Engineer: The target is an SMc04008-like domain-containing protein from Alphaproteobacteria: MAQSPDPLDQLDDAVAAAAFRRLVRHLRHRHDAQNIDLMGLSGFCRNCLADWIRDAGYDGDKAEARELIHGMPQDEWKATRQTPATQEQLDRMEASLKKNRVD

The starting binder is a nanobody: QVQLQESGGGLVQPGGSLRLSCAASGFTLYYADDYWVRQAPEKGLEWVSTISADSGTTYYKDSVKGRFTVSRDNAKNTLYLQMNSLKPEDAAQYYCATDLIIGSVDVQYRGQGTQVTVSS

The predicted pose of the binder on its target:
Amino acid sequence: MAQSPDPLDQLDDAVAAAAFRRLVRHLRHRHDAQNIDLMGLSGFCRNCLADWIRDAGYDGDKAEARELIHGMPQDEWKATRQTPATQEQLDRMEASLKKNRVD
Amino acid sequence: QVQLQESGGGLVQPGGSLRLSCAASGFTLYYADDYWVRQAPEKGLEWVSTISADSGTTYYKDSVKGRFTVSRDNAKNTLYLQMNSLKPEDAAQYYCATDLIIGSVDVQYRGQGTQVTVSS
């Protein structure tokens, strides 16, 4: 068998899951970090995490996955945590999205 | 140049009615989730109502169900909130907001708000 090329692939699933839950709870705590800011900085946001758990097999729909990640219903999140985008945020997000494209 | 402009606020007595309007420009409300939020002087932002993209399914905070009706006129690109049986606790600055989906991000736009005052 070929040797695994990435040690991350050997990380115990329970350890990875615990770390993921800690990441999610930390992001809930840091509600000052807007999804548009996260996207602009790192090319992903809380909504990406919701998409990724669905890709991995979570049975819930988009809204249910977002509620799981945000820790509140999506409408409540949008109204109470999300803020209007600034042009600076939009510009950084647009540049970041171009970097996400691999070709 | 996405813009949202609210109107229709004012002073009413308890039990009265108001109709708020939100005119949108620079994008089409039909393709976004459109919603109303409010803020009273001593409270944070509170979700009131949503009308969904496409289907126009409506959702309401429990405290306004049966009294408020959200609607969208796609031809006028305008969101409405019909408020009936108004109570003192409904007094707030009311904002319309919309999310434009870009990639995985819901990009929020929000108007400057319109004041609703309820006094006996």

Numbering runs sequentially along each chain, with no antibody scheme. Where do they meet?

Analyst: Every structure and binding outcome here comes from computation rather than experiment. The binder's CDR3 loop supplies most of the interface. Its I102, V105 and V107 cover a hydrophobic patch formed by target I36, M39, L90 and M93. Binder D33, D99 and D106 surround target K78, while binder Q108 lies along the target loop from Q82 to A85. Framework residues V37 and W47 rest against target A79, and R110 against target P84.

Engineer: Binder D106 forms salt bridges with target R66 and K78, and binder Y109 grazes target L90. Does D106M+Y109H improve, impair or maintain binding?

Analyst: It likely impairs it severely, and no reliable bound structure emerges. Methionine cannot form either salt bridge, which is the probable cause, though Y109H may contribute. The starting sequence remains the working design.

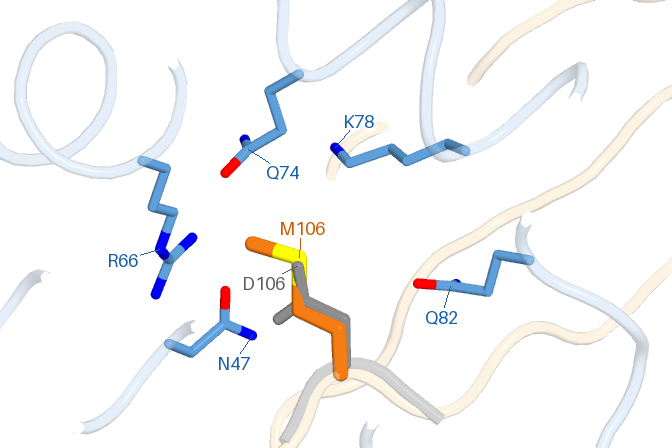
Binder D106M near target R66, K78 and Q82, with the old side chain gray, the new one orange and target residues blue. The close-ups each come from a single predicted structure, whose polar contacts are dashed; the description keeps to bonds found in a majority of the models.

Engineer: Binder D54 in CDR2 and I101 in CDR3 have no steady target contacts. True or false: D54E+I101Y makes a weaker binder.

Analyst: False, it is predicted to be stronger and becomes the working design. E54 stays clear, and Y101 just brushes target R66. Binder S104 loses its hydrogen bond to target D51, D106 its salt bridge to target K78, and Q108 its bond to the target Q82 backbone. These contacts don't explain the gain.

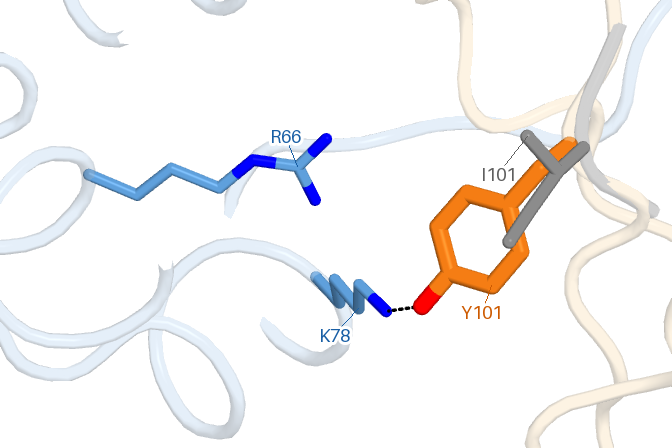
Binder I101Y with target R66 and K78.

Engineer: Binder S52 has no lasting contact, and Y101 has only that brush with target R66. Does S52E+Y101S compromise binding relative to the working design?

Analyst: No, it's a predicted improvement, and both mutations carry forward alongside D54E. Neither new residue holds a target contact, but the interactions just lost by S104, D106 and Q108 return. Serine may let CDR3 settle better, although the starting design has those interactions too, so they cannot be the whole explanation.

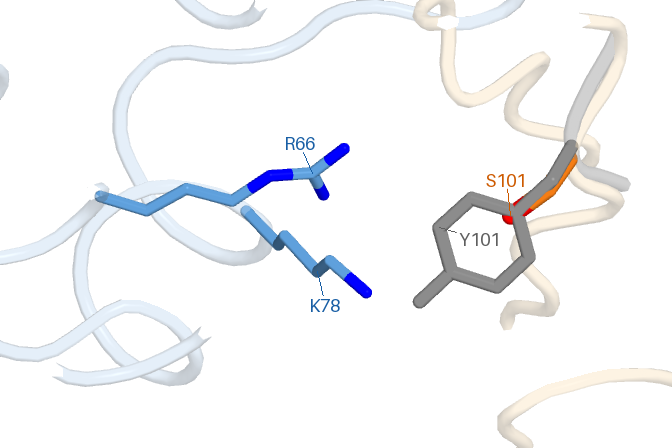
Binder Y101S with target R66 and K78.

Engineer: Binder S104 hydrogen-bonds to target D51 and, through its backbone, to N47. Binder Y109 skims target L90. Is S104D+Y109N favourable or unfavourable?

Analyst: Unfavourable in the prediction, so it is dropped. D104 keeps the backbone bond and meets target C48, but puts a negative charge beside target D51. Trading a hydrogen bond for repulsion plausibly hurts. N109 also loses touch with the target.

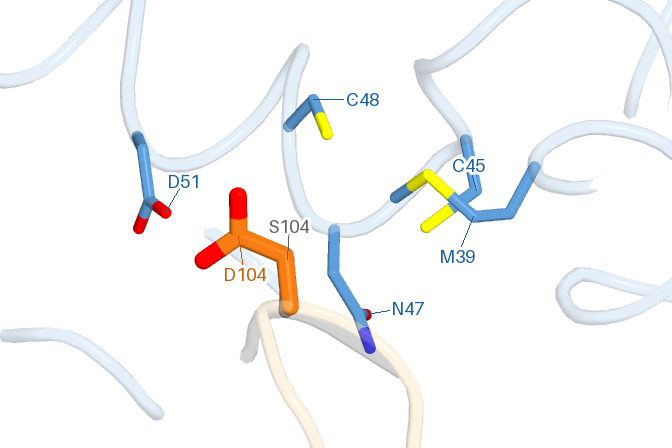
Binder S104D beside target N47, C48 and D51.

Engineer: Next to S104 and its bonds to target N47 and D51, binder V105 nestles against target I36, M39 and M93. Would switching to S104R+V105I improve the working design?

Analyst: No, a large setback is expected, with no dependable placement of the binder. Arginine might complement D51 in charge, but it is much longer than serine, and isoleucine adds bulk next door. Crowding is a reasonable guess.

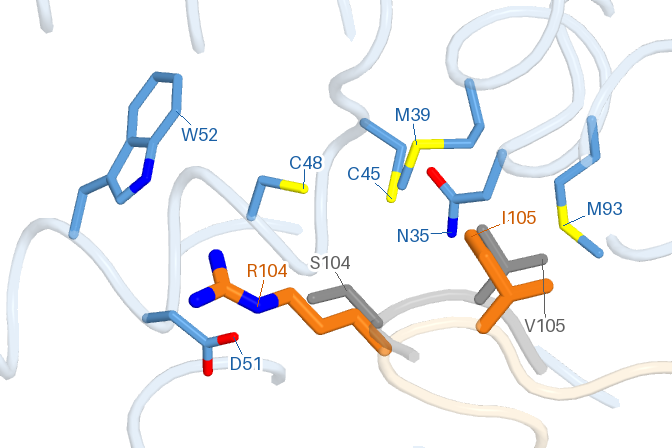
Binder S104R+V105I among target M39, C48, D51 and M93.

Engineer: Binder I102 leans on target M93, and S104 bonds to target N47 and D51. What is your estimate for I102S+S104E?

Analyst: It likely impairs binding greatly, and the bound arrangement is uncertain. Serine would remove hydrophobic cover from M93, while glutamate would bring another acid toward D51. Either could be responsible.

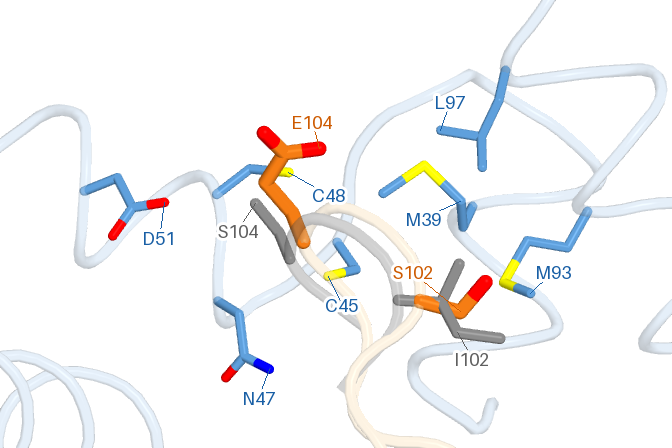
Binder I102S+S104E with target N47, D51, M93 and L97.

Engineer: Binder T50 touches and hydrogen-bonds to target D75. Binder Q108 lies against target Q82, T83 and P84 and bonds to the backbone of K78, Q82 and A85. True or false: T50R+Q108T weakens binding.

Analyst: True, predicted binding is far weaker, with no trustworthy complex to inspect. Threonine is probably too short to reproduce glutamine's side-chain bonds, and arginine may not fit at 50 despite the nearby acid.

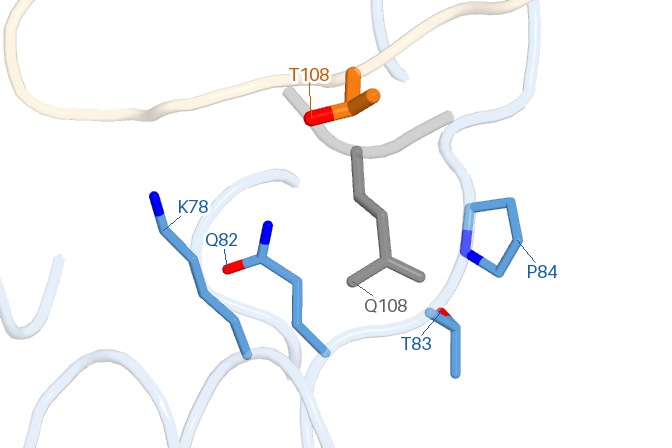
Binder Q108T beside target K78, Q82, T83 and P84.

Engineer: Binder V105 contacts target I36, M39 and M93, and D106 pairs with target R66 and K78. Does V105Y+D106E compromise binding?

Analyst: Yes, heavily, according to the prediction, which leaves the binder's position unsettled. Tyrosine may overfill valine's place on the patch. Glutamate preserves the charge, but its extra carbon could misalign the salt bridges.

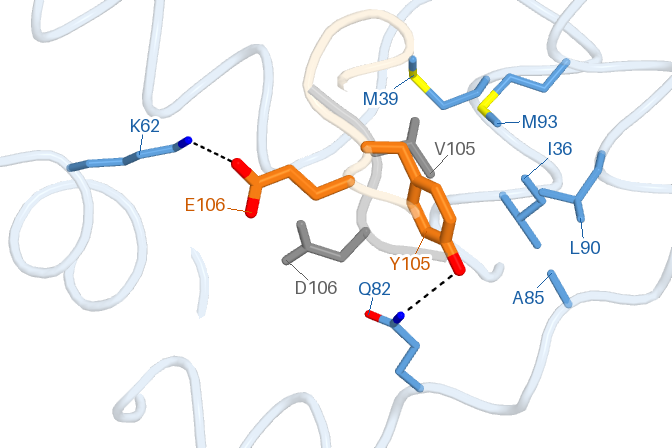
Binder V105Y+D106E with target I36, M39, K62 and M93.

Engineer: Consider T50Y+Q108S, which alters the binder's hydrogen bond to target D75 and its hold on the target's Q82 loop. Favourable or unfavourable?

Analyst: Strongly unfavourable as modelled, and the new contacts cannot be read reliably. Serine can hydrogen-bond but lacks glutamine's reach, while a tyrosine ring could crowd D75.

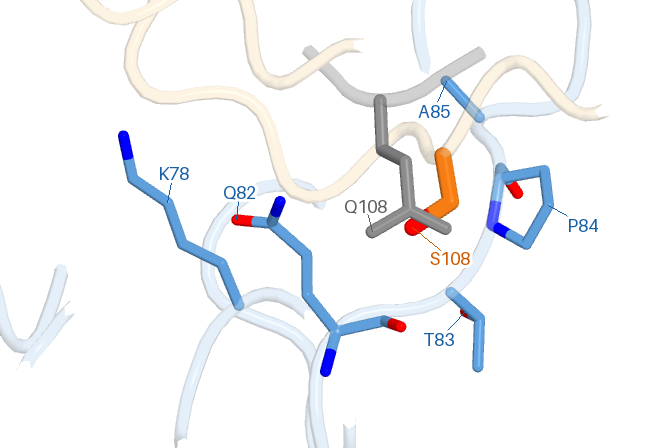
Binder Q108S, laid onto the earlier design's pose, near target K78, Q82 and A85.

Engineer: Binder D33 in CDR1 forms a salt bridge with target K78, and D106 with both K78 and R66. Would D33Q+D106L give us a better binder?

Analyst: No, it is a major predicted setback, without a convincing bound structure. Both replacements are neutral, so the target's basic residues would lose two acidic partners. Leucine resembles aspartate in shape but offers none of its polar chemistry.

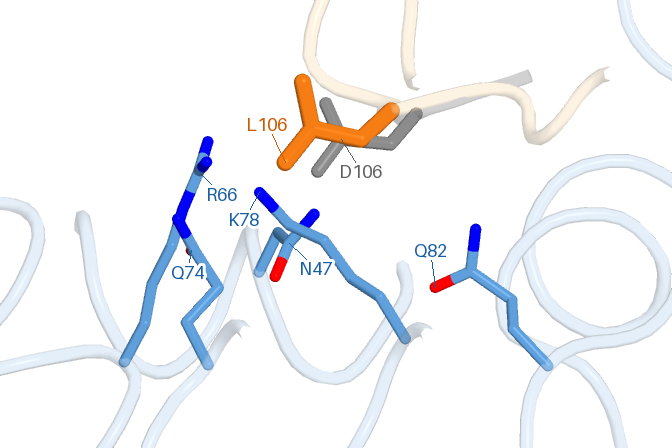
Binder D106L near target R66, K78 and Q82.

Engineer: Binder I102 covers target M93, while D106 bridges target R66 and K78. Does I102D+D106A improve, impair or maintain binding?

Analyst: It likely impairs it sharply, and no clear binding mode appears. The pair puts a charge by the hydrophobic patch and removes one from the basic site, which looks like a mismatch in both places.

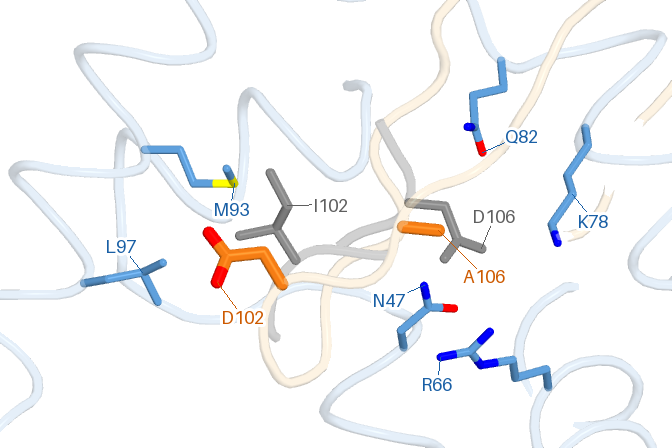
Binder I102D+D106A with target R66, K78, M93 and L97.

Engineer: Binder V105 sits on the hydrophobic patch, and Q108 bonds to the target backbone. True or false: V105P+Q108E makes a weaker binder.

Analyst: True, it is expected to be much weaker, and its geometry is unresolved. Proline could distort CDR3. Glutamate matches glutamine's size but lacks the amide group that donates hydrogen bonds to backbone carbonyls.

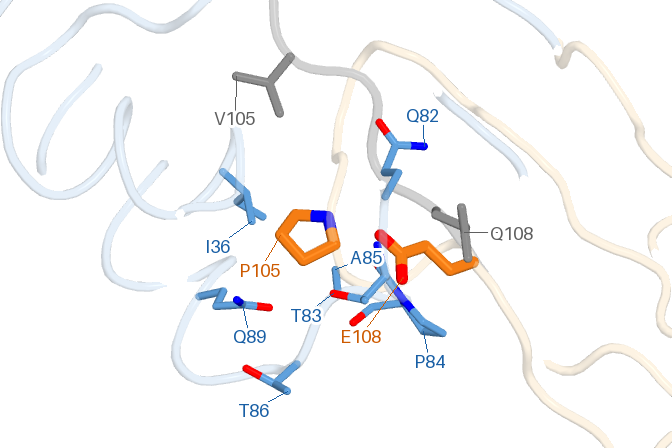
Binder V105P+Q108E, overlaid on the earlier design's pose, with target I36, Q82, P84 and A85.

Engineer: In the working design, binder Y35 rests on target K78 and A79, and S104 bonds to target N47 and D51. Does Y35R+S104T compromise binding?

Analyst: Yes, computed binding falls. R35 keeps those contacts and gains a salt bridge to target D75, but sits close to positive K78. T104 touches target C48 and makes backbone bonds to N47 and R66, with no bond to D51. Binder D106 gains contacts with target K78 and Q82, while D99 loses its K78 salt bridge and Q108 its Q82 backbone bond. Repulsion and lost bonds may outweigh the additions.

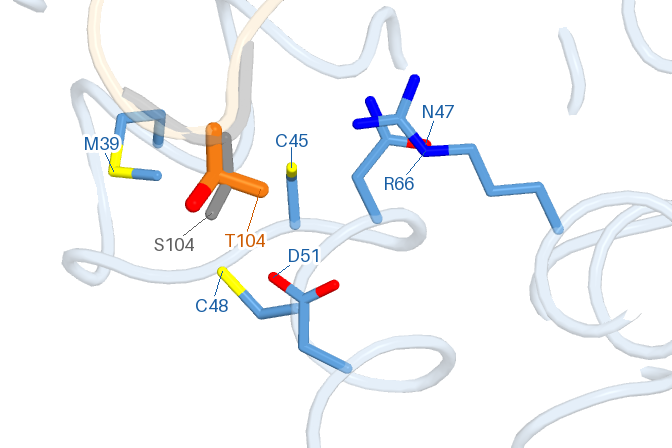
Binder S104T beside target N47, C48, D51 and R66.

Engineer: Binder T50 still bonds to target D75, and Q108 to the target's Q82 loop. Is T50Y+Q108V favourable or unfavourable?

Analyst: It is predicted to be very unfavourable, with no credible docking arrangement. Valine's side chain cannot hydrogen-bond at all. Because T50Y also accompanies Q108S, though, the tyrosine could be behind both losses.

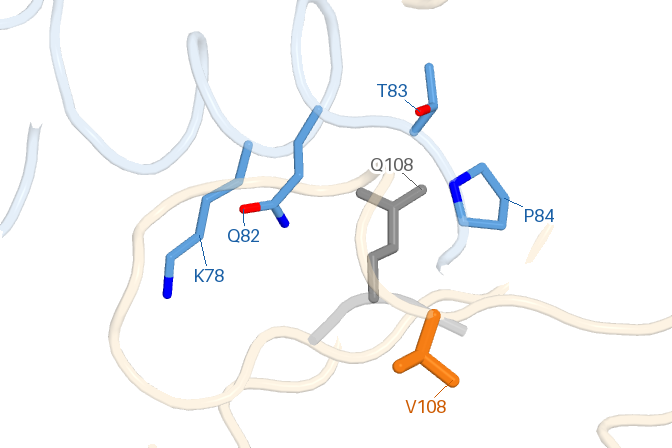
Binder Q108V, placed on the earlier design's pose, beside target K78, Q82 and P84.

Engineer: Binder Y35 contacts target K78 and A79, and V107 contacts target L90 and M93. Would adopting Y35W+V107Y be an improvement?

Analyst: No, the prediction is a steep decline, and the binder has no well-defined position. Both mutations enlarge side chains already touching the target, so they may hold the surfaces apart.

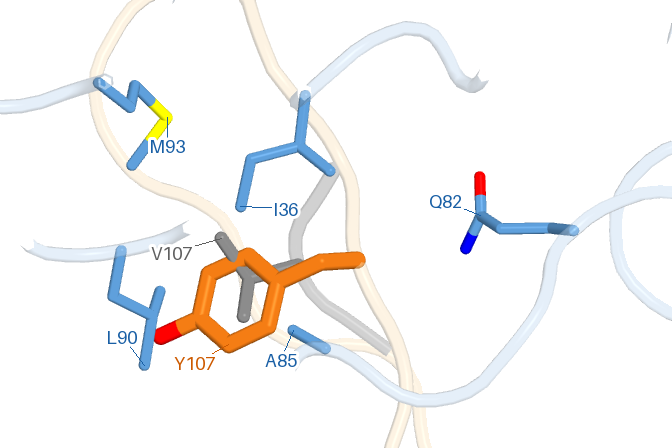
Binder V107Y among target I36, A85, L90 and M93.

Engineer: Y35N+T50S shrinks the binder residues that meet target K78, A79 and D75. How do you expect binding to respond?

Analyst: It likely suffers badly, and the interface cannot be modelled with confidence. Asparagine replaces a ring with a short polar group, and serine lacks threonine's methyl. Losing nonpolar surface at both positions may be the cost.

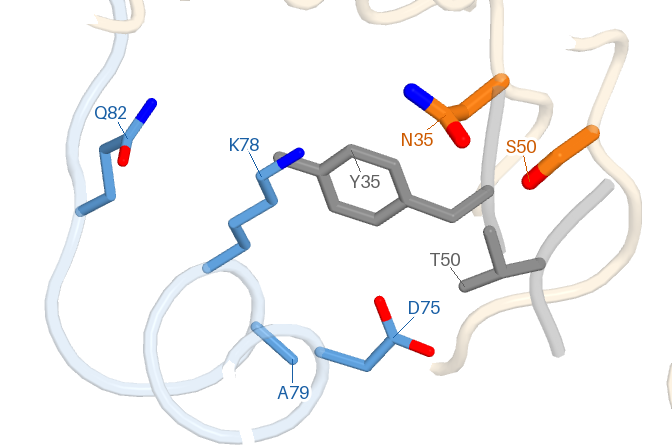
Binder Y35N+T50S with target D75, K78 and A79.

Engineer: Binder V105 fits against target I36, M39 and M93, and Q108 follows the target's Q82 loop. True or false: V105Y+Q108L weakens binding.

Analyst: True, by a wide margin in the prediction, and no reliable contacts emerge. Tyrosine may again be too large, while leucine would give up the amide's hydrogen bonds.

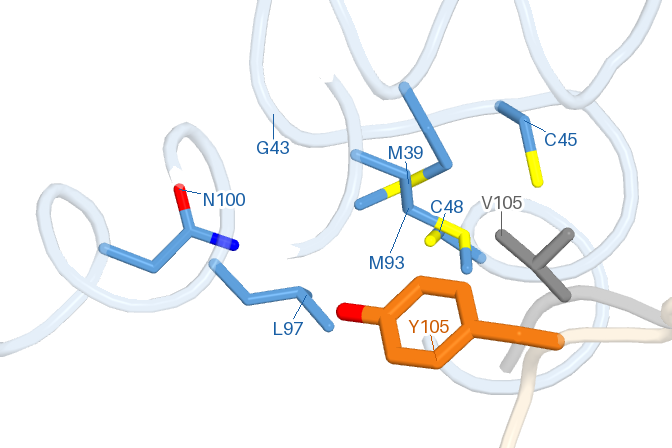
Binder V105Y near target M39, C45, M93 and L97.

Engineer: V105I+D106E keeps a hydrophobic binder residue at that patch and an acid where D106 meets target R66 and K78. Does it compromise binding?

Analyst: Yes, predicted binding drops drastically, leaving the complex uncertain. Each side chain grows by just one carbon, which suggests that this stretch of CDR3 needs precise shape as well as suitable chemistry. The two effects cannot be separated.

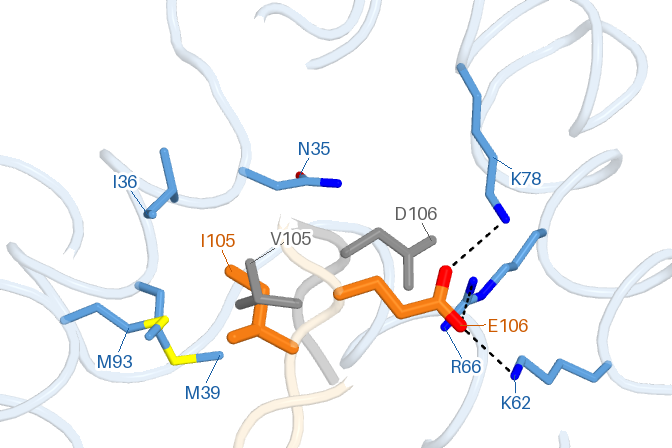
Binder V105I+D106E with target I36, M39, R66 and K78.

Engineer: In CDR1, binder T28 has no steady target contact, and Y35 lies against target K78 and A79. Is T28N+Y35L favourable or unfavourable?

Analyst: Favourable as predicted, and it becomes the working design. N28 makes no lasting contact, while L35 only lightly meets target D75, K78 and A79. Binder D106 gains a backbone hydrogen bond to target Q82, but D99 and D106 lose their salt bridges to target K78, and Q108 its bond to the Q82 backbone. Leucine may suit this spot by being compact and nonpolar, though the contacts don't clearly explain the gain and T28N may contribute.

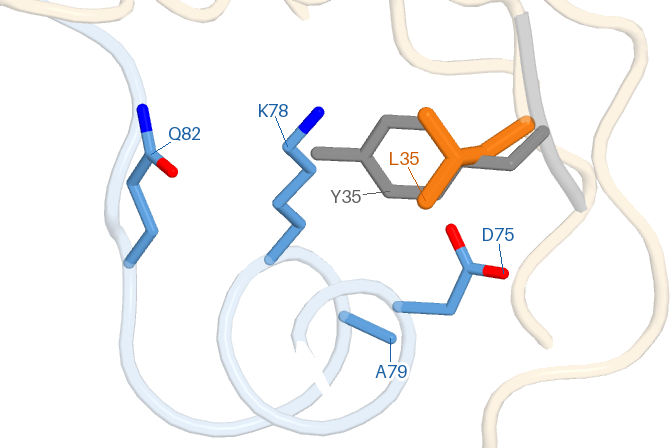
Binder Y35L beside target D75, K78, A79 and Q82.

Engineer: Which design ranks highest overall?

Analyst: The one carrying T28N+Y35L+S52E+D54E+I101S, which has a confidently modelled interface and is predicted to bind far better than the start: QVQLQESGGGLVQPGGSLRLSCAASGFNLYYADDLWVRQAPEKGLEWVSTIEAESGTTYYKDSVKGRFTVSRDNAKNTLYLQMNSLKPEDAAQYYCATDLSIGSVDVQYRGQGTQVTVSS

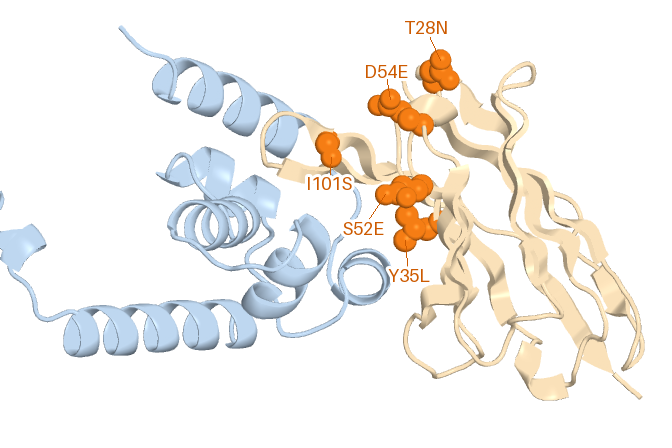
The whole final complex, with the target pale blue, the binder pale orange and side chains that differ from the start as orange spheres.

Engineer: What does this target want from a binder?

Analyst: The predictions favour keeping the CDR3 core. That means aliphatic I102, V105 and V107 on the patch around target M93, a small serine at 104 by target N47, aspartate at 106 for target R66, and glutamine at 108 for the target backbone. Around that core, binder D33 pairs with target K78, D99 bonds to target Q82, T50 bonds to target D75, and V37 and W47 cover target A79.

The predicted gains come from designs that alter peripheral positions, including one with leucine at 35. The predictions argue against extra bulk at binder 50, 104, 105 or 107, an acid facing target D51, polar replacements at 102, neutralising or lengthening D106, and removing Q108's amide. Since the mutations all come in pairs, each preference for a single position remains an inference.